Target, a UPF0033 domain-containing protein: MTGLKCPLPALKTRKALQSLRPGQRLEVCCTDPLAVIDIPNLIRETGDQVEIVERSEHRILFLIEKTMSGTQ

Starting nanobody (VHH): EVQLVESGGGLVQAGGFLRLSCELRGSKAEDHFIAWFRQAPGKEREFVAGMLDFIITAEFVKGRFTISRDNAKSTVYLQMSSLKPEDTAIYFCARLREGGNYVDERDFDYWGRGTQVTVSS

Here is the predicted structure of the unmutated complex.
Amino acid sequence: MTGLKCPLPALKTRKALQSLRPGQRLEVCCTDPLAVIDIPNLIRETGDQVEIVERSEHRILFLIEKTMSGTQ
Amino acid sequence: EVQLVESGGGLVQAGGFLRLSCELRGSKAEDHFIAWFRQAPGKEREFVAGMLDFIITAEFVKGRFTISRDNAKSTVYLQMSSLKPEDTAIYFCARLREGGNYVDERDFDYWGRGTQVTVSS
Repeated sequence: MTGLKCPLPALKTRKALQSLRPGQRLEVCCTDPLAVIDIPNLIRETGDQVEIVERSEHRILFLIEKTMSGTQ
Repeated sequence: EVQLVESGGGLVQAGGFLRLSCELRGSKAEDHFIAWFRQAPGKEREFVAGMLDFIITAEFVKGRFTISRDNAKSTVYLQMSSLKPEDTAIYFCARLREGGNYVDERDFDYWGRGTQVTVSS
């Protein structure tokens, strides 16, 4: 992902997710090992879905999908 | 004066690939959320993908298109692969206004003229 900056601030992640329609996806790139805890915890609070789609020595790439239950 | 200039469209066979480019003039691509929209004949303009520090993609993209940015060239790219006839459309790039919704075309204040992508079977 060219041009991504990690870690993405929680505020920006929340705001981006609120703009999404159900089924749309948000990709977030992080280099901080603590993101493996912080990002999933954030997404459980919003009720959307998250998975790790790439995990390497250099970065962790999260794929977040907007669900209907998370639109409140 | 902000200007968005698309290029890279064309005719390609199904299963092929294209890379679209959107050059921002008078503005830095890294400072704004820049998105691609598309409009097929008889359909409304729909969000495809956009980026700033993060990436948003439409459901139908499903890993086939990759958005990226070259800050030195102030250019945003849409790498399109596994192209289908359903992807035939005019592709536009656009810049989001301050405080706008990332996927709502009405909140984008600068638009390119569009580049035609035609996918034949």

The site combines a target helix carrying K12, A16 and S19, a strand from G23 to V28, and neighbouring loops. The binder's CDR2 lies along the strand, with backbone hydrogen bonds from I55 to target E27 and from T57 to target R25. Nearby, binder F54 and I56 meet hydrophobic side chains, and binder D53 forms a salt bridge with target K12. CDR3 covers target A16, S19 and R21.

All structures and binding outcomes here are computed predictions, not laboratory measurements. Each candidate is made from the parent, the best design so far, and compared with it. Residues belong to the binder unless marked as the target's.

## Candidate 1: F54L+T57R

F54 rests against target L8, A16 and L26, while T57 pairs its backbone with target R25. The candidate scores far below the starting design. The model finds no reliable pose; either losing the aromatic ring or adding a long, charged side chain could be responsible.

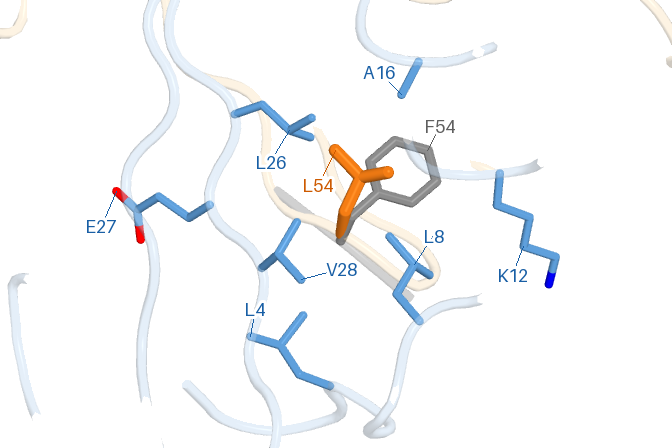
F54L laid onto the parent's pose near target L8, A16 and L26, with the old side chain gray, the new one orange and target residues blue. These views use one predicted model apiece and draw its polar contacts as dashes; a bond that most other predictions lack is treated as absent in the text.

## Candidate 2: D53G+I55V

D53 supplies the salt bridge to target K12, and I55 touches target L4 and E27. Predicted binding is much weaker, and the binder's placement becomes uncertain. Glycine removes the charge and valine shortens a packing side chain, so both may contribute.

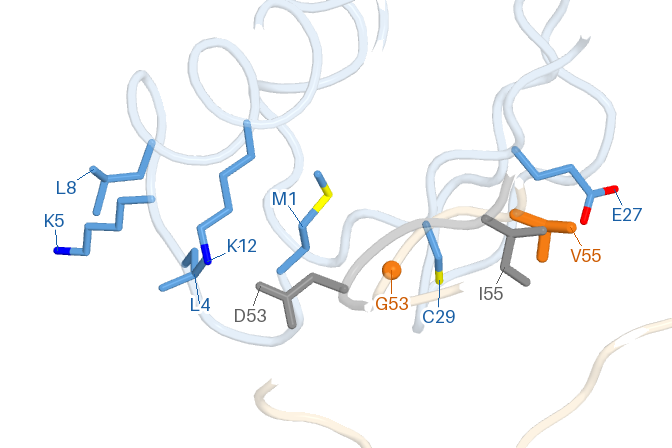
D53G+I55V beside target L4, K12 and E27.

## Candidate 3: V103T

In CDR3, V103 leans on target R21. Predicted affinity increases, and this candidate becomes the parent. T103 hydrogen-bonds to the backbone of target S19. Threonine has nearly the shape of valine but carries a hydroxyl, which probably suits the accessible backbone at the end of the helix.

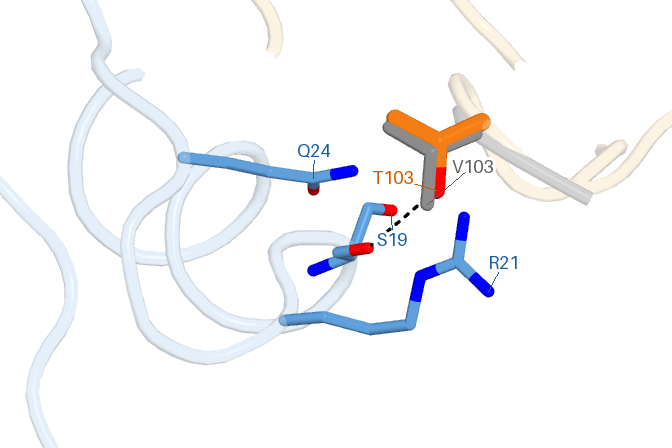
V103T with target S19, R21 and Q24.

## Candidate 4: D53E+N101Y

In this parent, D53 touches target K5 as well as K12, and N101 in CDR3 meets target S19. By the model, the pair makes binding much less likely. E53 keeps the salt bridge, while Y101 only grazes target S19. The longer acid or the bulky ring may fit poorly; preserving the charge pair is not sufficient here.

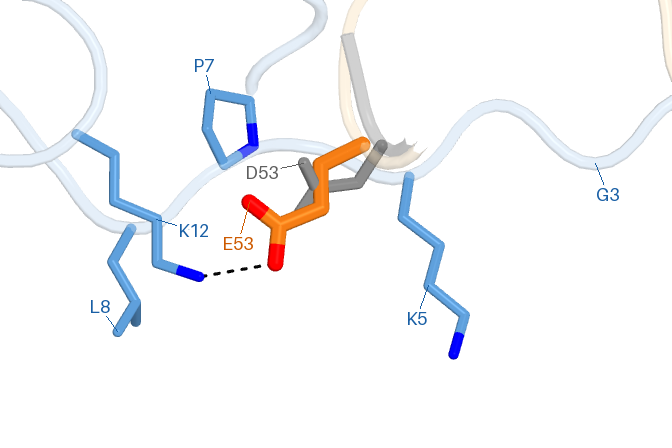
D53E near target K5, L8 and K12.

## Candidate 5: T57R

T57, whose backbone bonds to target R25, now changes alone. Predicted affinity decreases sharply, and no dependable pose emerges. Arginine may crowd the paired strands or be repelled by target R25. This swap could therefore account for candidate 1, leaving the effect of F54L open.

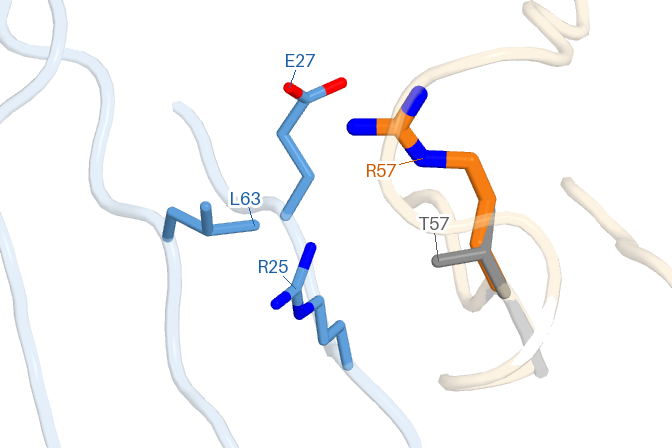
T57R laid onto the parent's pose, with target R25, E27 and L63.

## Candidate 6: L52P+Y102W

L52 in CDR2 brushes target G3, and Y102 in CDR3 lies against target A16 and S19. The result scores far below the parent, with no trustworthy contacts to read. Proline could distort CDR2 by restricting its backbone, or tryptophan could be too large for the helix surface.

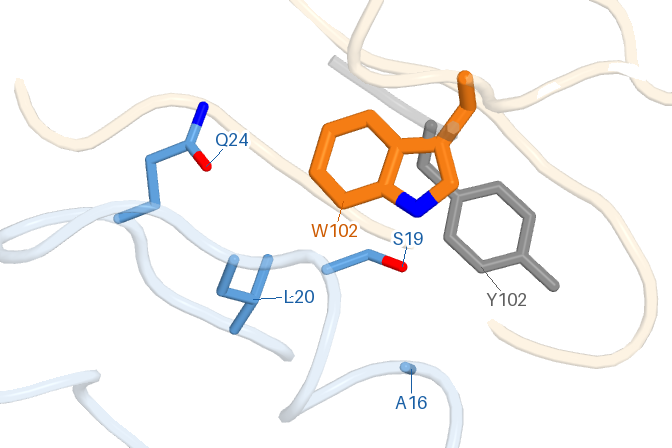
Y102W beside target A16, S19 and L20.

## Candidate 7: L52P+F54L

These swaps change L52, lightly touching target G3, and F54, seated among target L8, A16 and L26. Predicted binding weakens greatly, and the model cannot settle on a complex. Proline is a suspect shared with candidate 6, but neither swap is tested alone.

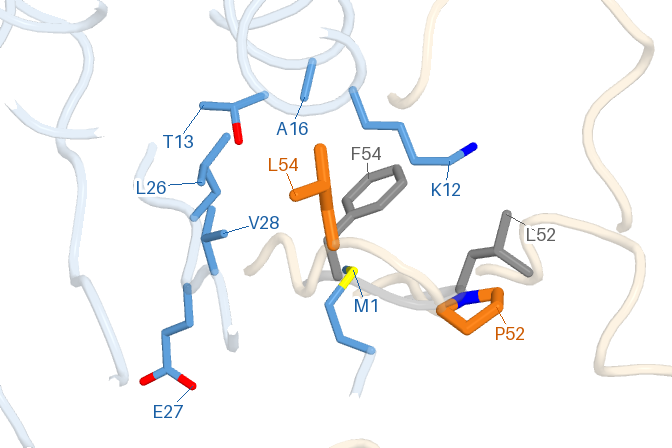
L52P+F54L with target M1, A16 and L26.

## Candidate 8: F54E+I55R

Between them, F54 and I55 cover target L4, L8, A16, L26 and E27. The model rates this candidate far less likely to bind and gives it no firm position. Placing charges against a largely hydrophobic surface probably costs more than arginine could recover from target E27.

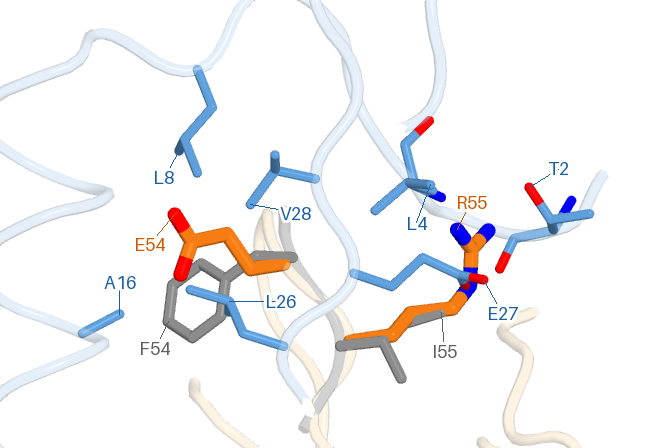
F54E+I55R laid onto the parent's pose, near target L4, L8, L26 and E27.

## Candidate 9: E30F+D53L+Y102I

E30 in CDR1 has no lasting contact, D53 engages target K5 and K12, and Y102 covers target A16 and S19. There is a large decrease in predicted affinity. The pose is unresolved, but leucine cannot form the salt bridge and isoleucine lacks tyrosine's flat face, both plausible costs.

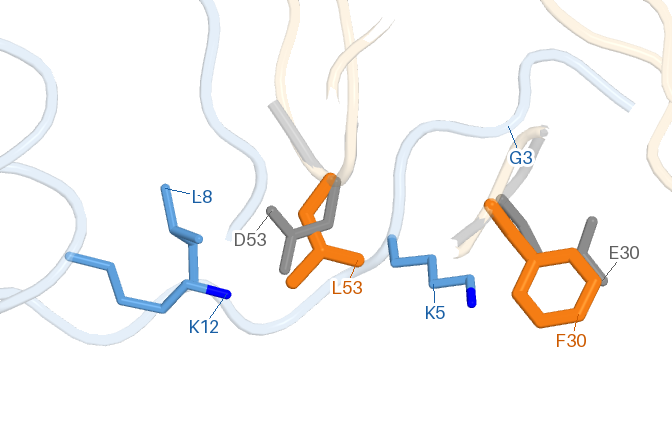
E30F+D53L laid onto the parent's pose, with target K5 and K12.

## Candidate 10: L52T+D53E+E59M

Along CDR2, L52 skims target G3, D53 meets target K5 and K12, and E59 rests on target G23. Together the swaps score far below the parent. The salt bridge and the contact with target G23 survive, but T52 has no stable partner and framework R69 loses its hydrogen bond to the backbone of target G3. D53E recurs from candidate 4, suggesting, without isolating it, that the acid's length matters.

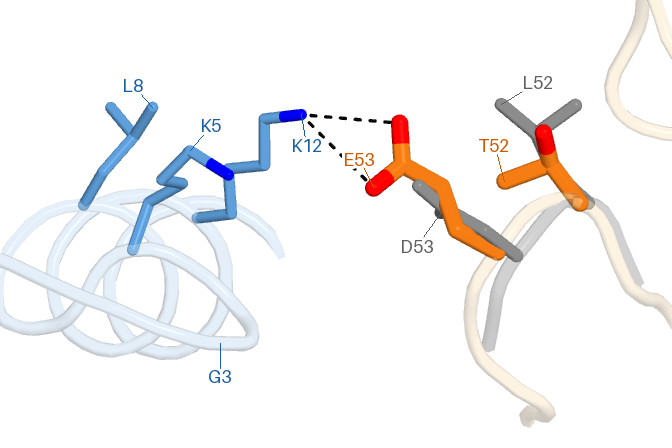
L52T+D53E near target G3, K5 and K12.

## Candidate 11: I55A+T57L+Y102F

I55 touches target L4 and E27, T57 bonds to target R25, and Y102 meets target A16 and S19. Predicted binding is far weaker. Both strand hydrogen bonds persist, F102 keeps the helix contacts, and L57 gains one with target E27, but A55 loses isoleucine's packing. That loss is the most visible explanation, although the other swaps each remove a hydroxyl that might matter.

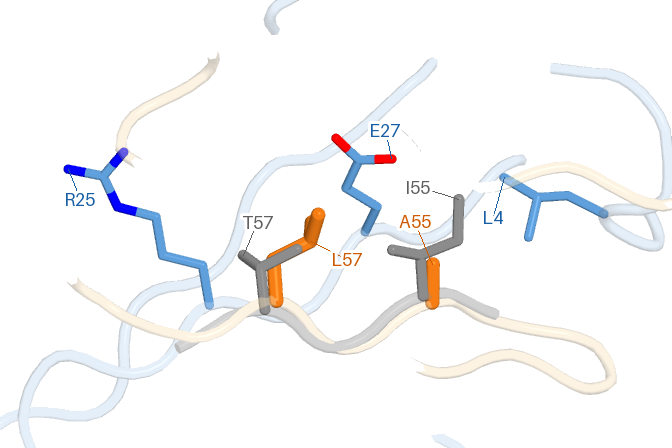
I55A+T57L against target L4, R25 and E27.

## Candidate 12: F54I

The only swap is at F54, which contacts target L8, A16 and L26. Predicted affinity decreases steeply. The binder adopts a different pose, with I54 against target P9, K12, V28 and C30. Hydrophobicity alone seems insufficient: the smaller, branched side chain probably cannot fill the space the ring occupies.

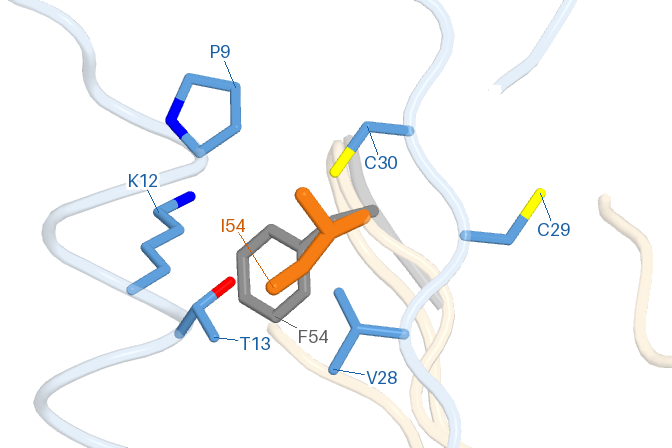
F54I with the parent laid onto the new pose, near target P9, K12, V28 and C30.

## Candidate 13: F33Y+A58S

F33 in CDR1 makes no consistent contact, and A58 in CDR2 just reaches target Q24. This candidate scores above the parent, so both swaps carry forward. Contacts at both positions are unchanged and do not explain the gain. The added hydroxyls may simply suit positions near solvent.

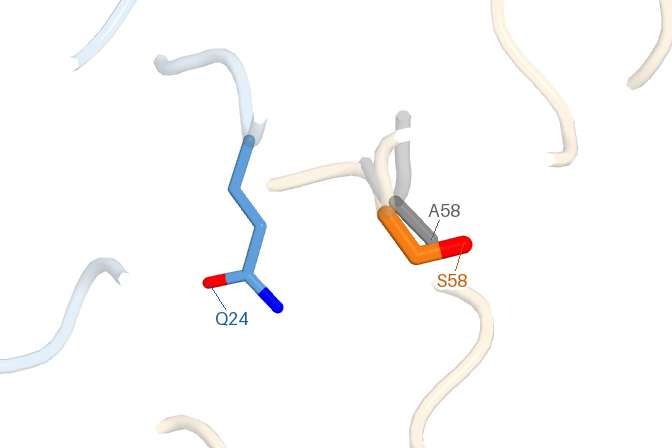
A58S beside target Q24.

## Candidate 14: L52N+T57S+L96N

L52 grazes target G3, T57 pairs with target R25, and L96 in CDR3 has no regular target partner. Predicted binding is stronger, making this the new parent. S57 keeps the backbone bond, and neither asparagine holds a target contact. A small polar residue appears compatible with the strand pairing, but the contacts do not reveal which swap helps.

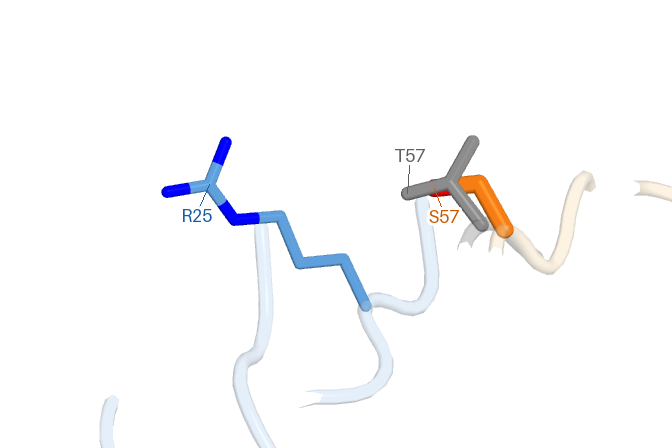
T57S next to target R25.

## Candidate 15: E59R+Y102V

E59 touches target G23, while Y102 covers target A16 and S19 and now also makes a backbone hydrogen bond to the latter. By the model, the candidate is much less likely to bind. R59 still meets target G23, but V102 retains only a faint contact with target S19. Lost helix coverage is a likely cause, though the charge reversal may contribute.

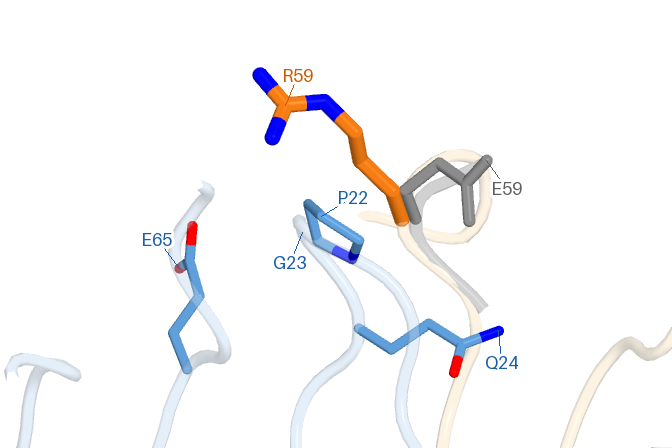
E59R near target P22, G23 and E65.

## Candidate 16: N101R+T103H

N101 rests against target S19, and T103 bonds to that residue's backbone. The pair scores far below the parent and yields no convincing pose. Both replacements are larger and may not fit around the end of the helix.

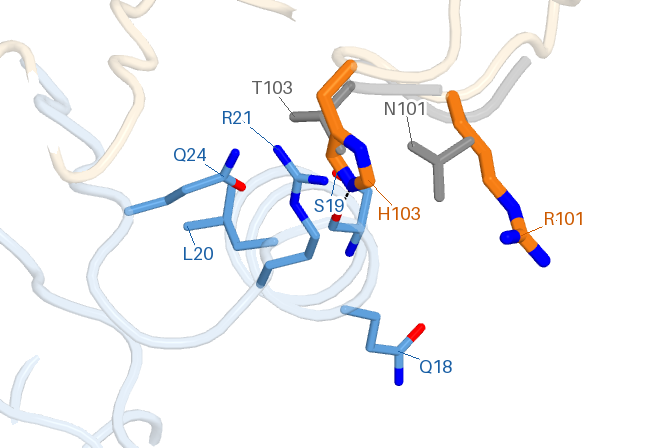
N101R+T103H with target Q18, S19 and R21.

## Candidate 17: I56D+E59Y

I56 contacts target L20, and E59 contacts target G23. A large decrease in predicted affinity follows, with the binder's position left uncertain. Aspartate is probably a poor partner for leucine, although the tyrosine's effect cannot be separated.

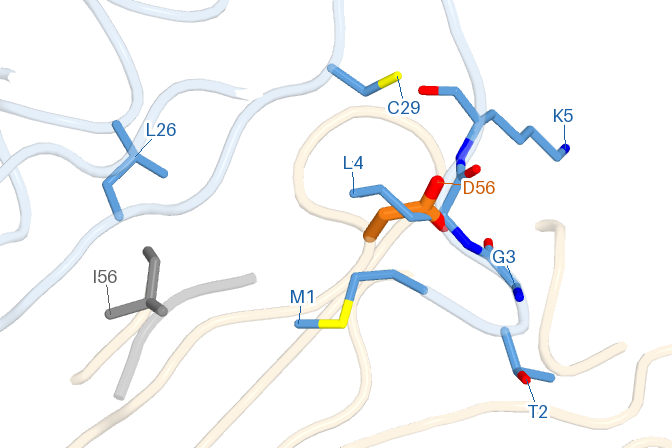
I56D laid onto the parent's pose, with target L4, K5 and L26.

## Candidate 18: I56L+S58R

I56 sits against target L20, and S58 lightly touches target Q24. Predicted binding is much weaker. In an altered pose, L56 meets target L26 and V28, while R58 lies against target Q24 and bonds to the backbone of target R25. These new contacts apparently fail to compensate for leaving the parent's arrangement.

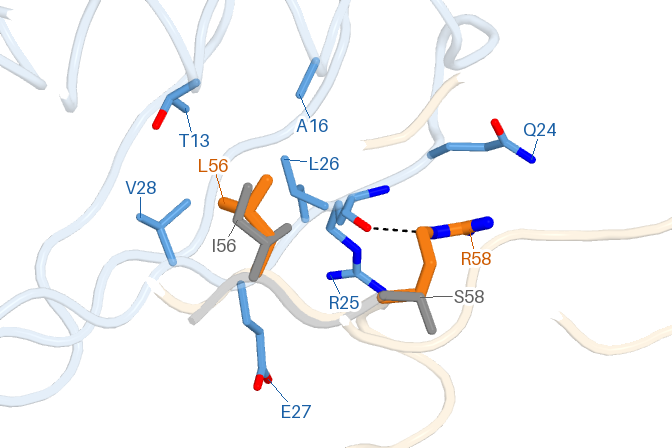
I56L+S58R with the parent laid onto the new pose, near target Q24, R25, L26 and V28.

## The best design and what the target wants

Candidate 14 is the best overall, carrying F33Y+L52N+T57S+A58S+L96N+V103T. It scores far above the start, and its interface is predicted with confidence.

Final sequence: EVQLVESGGGLVQAGGFLRLSCELRGSKAEDHYIAWFRQAPGKEREFVAGMNDFIISSEFVKGRFTISRDNAKSTVYLQMSSLKPEDTAIYFCARNREGGNYTDERDFDYWGRGTQVTVSS

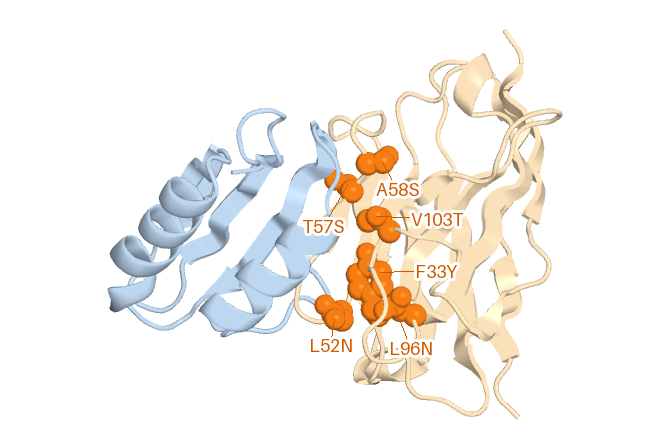
The whole final complex, with the target pale blue, the binder pale orange and side chains that differ from the start as orange spheres.

The predictions favor a CDR2 that pairs with target E27 and R25 through the backbones of positions 55 and 57. Around that pairing, they favor a short acid at 53 for target K12, phenylalanine at 54 for target L8, A16 and L26, and isoleucines at 55 and 56. Position 57 suits serine or threonine, and E59 remains beside target G23. Single swaps support the preferences at 54 and 57; the others rest on combined swaps.

On the helix, the model prefers threonine to valine at 103, where it can bond to the backbone of target S19. With less direct support, it favors a compact N101 and an aromatic Y102. Polar swaps at 33, 52, 58 and 96, which have little or no target contact, accompany gains, though none earns individual credit.

The predictions argue against isoleucine at 54 and arginine at 57 and, more tentatively, against charges at 54 to 56, proline at 52, a longer or uncharged residue at 53, and extra bulk at 58, 101 or 103. They favor keeping the hydrophobic center of CDR2 intact and making modest polar changes around it.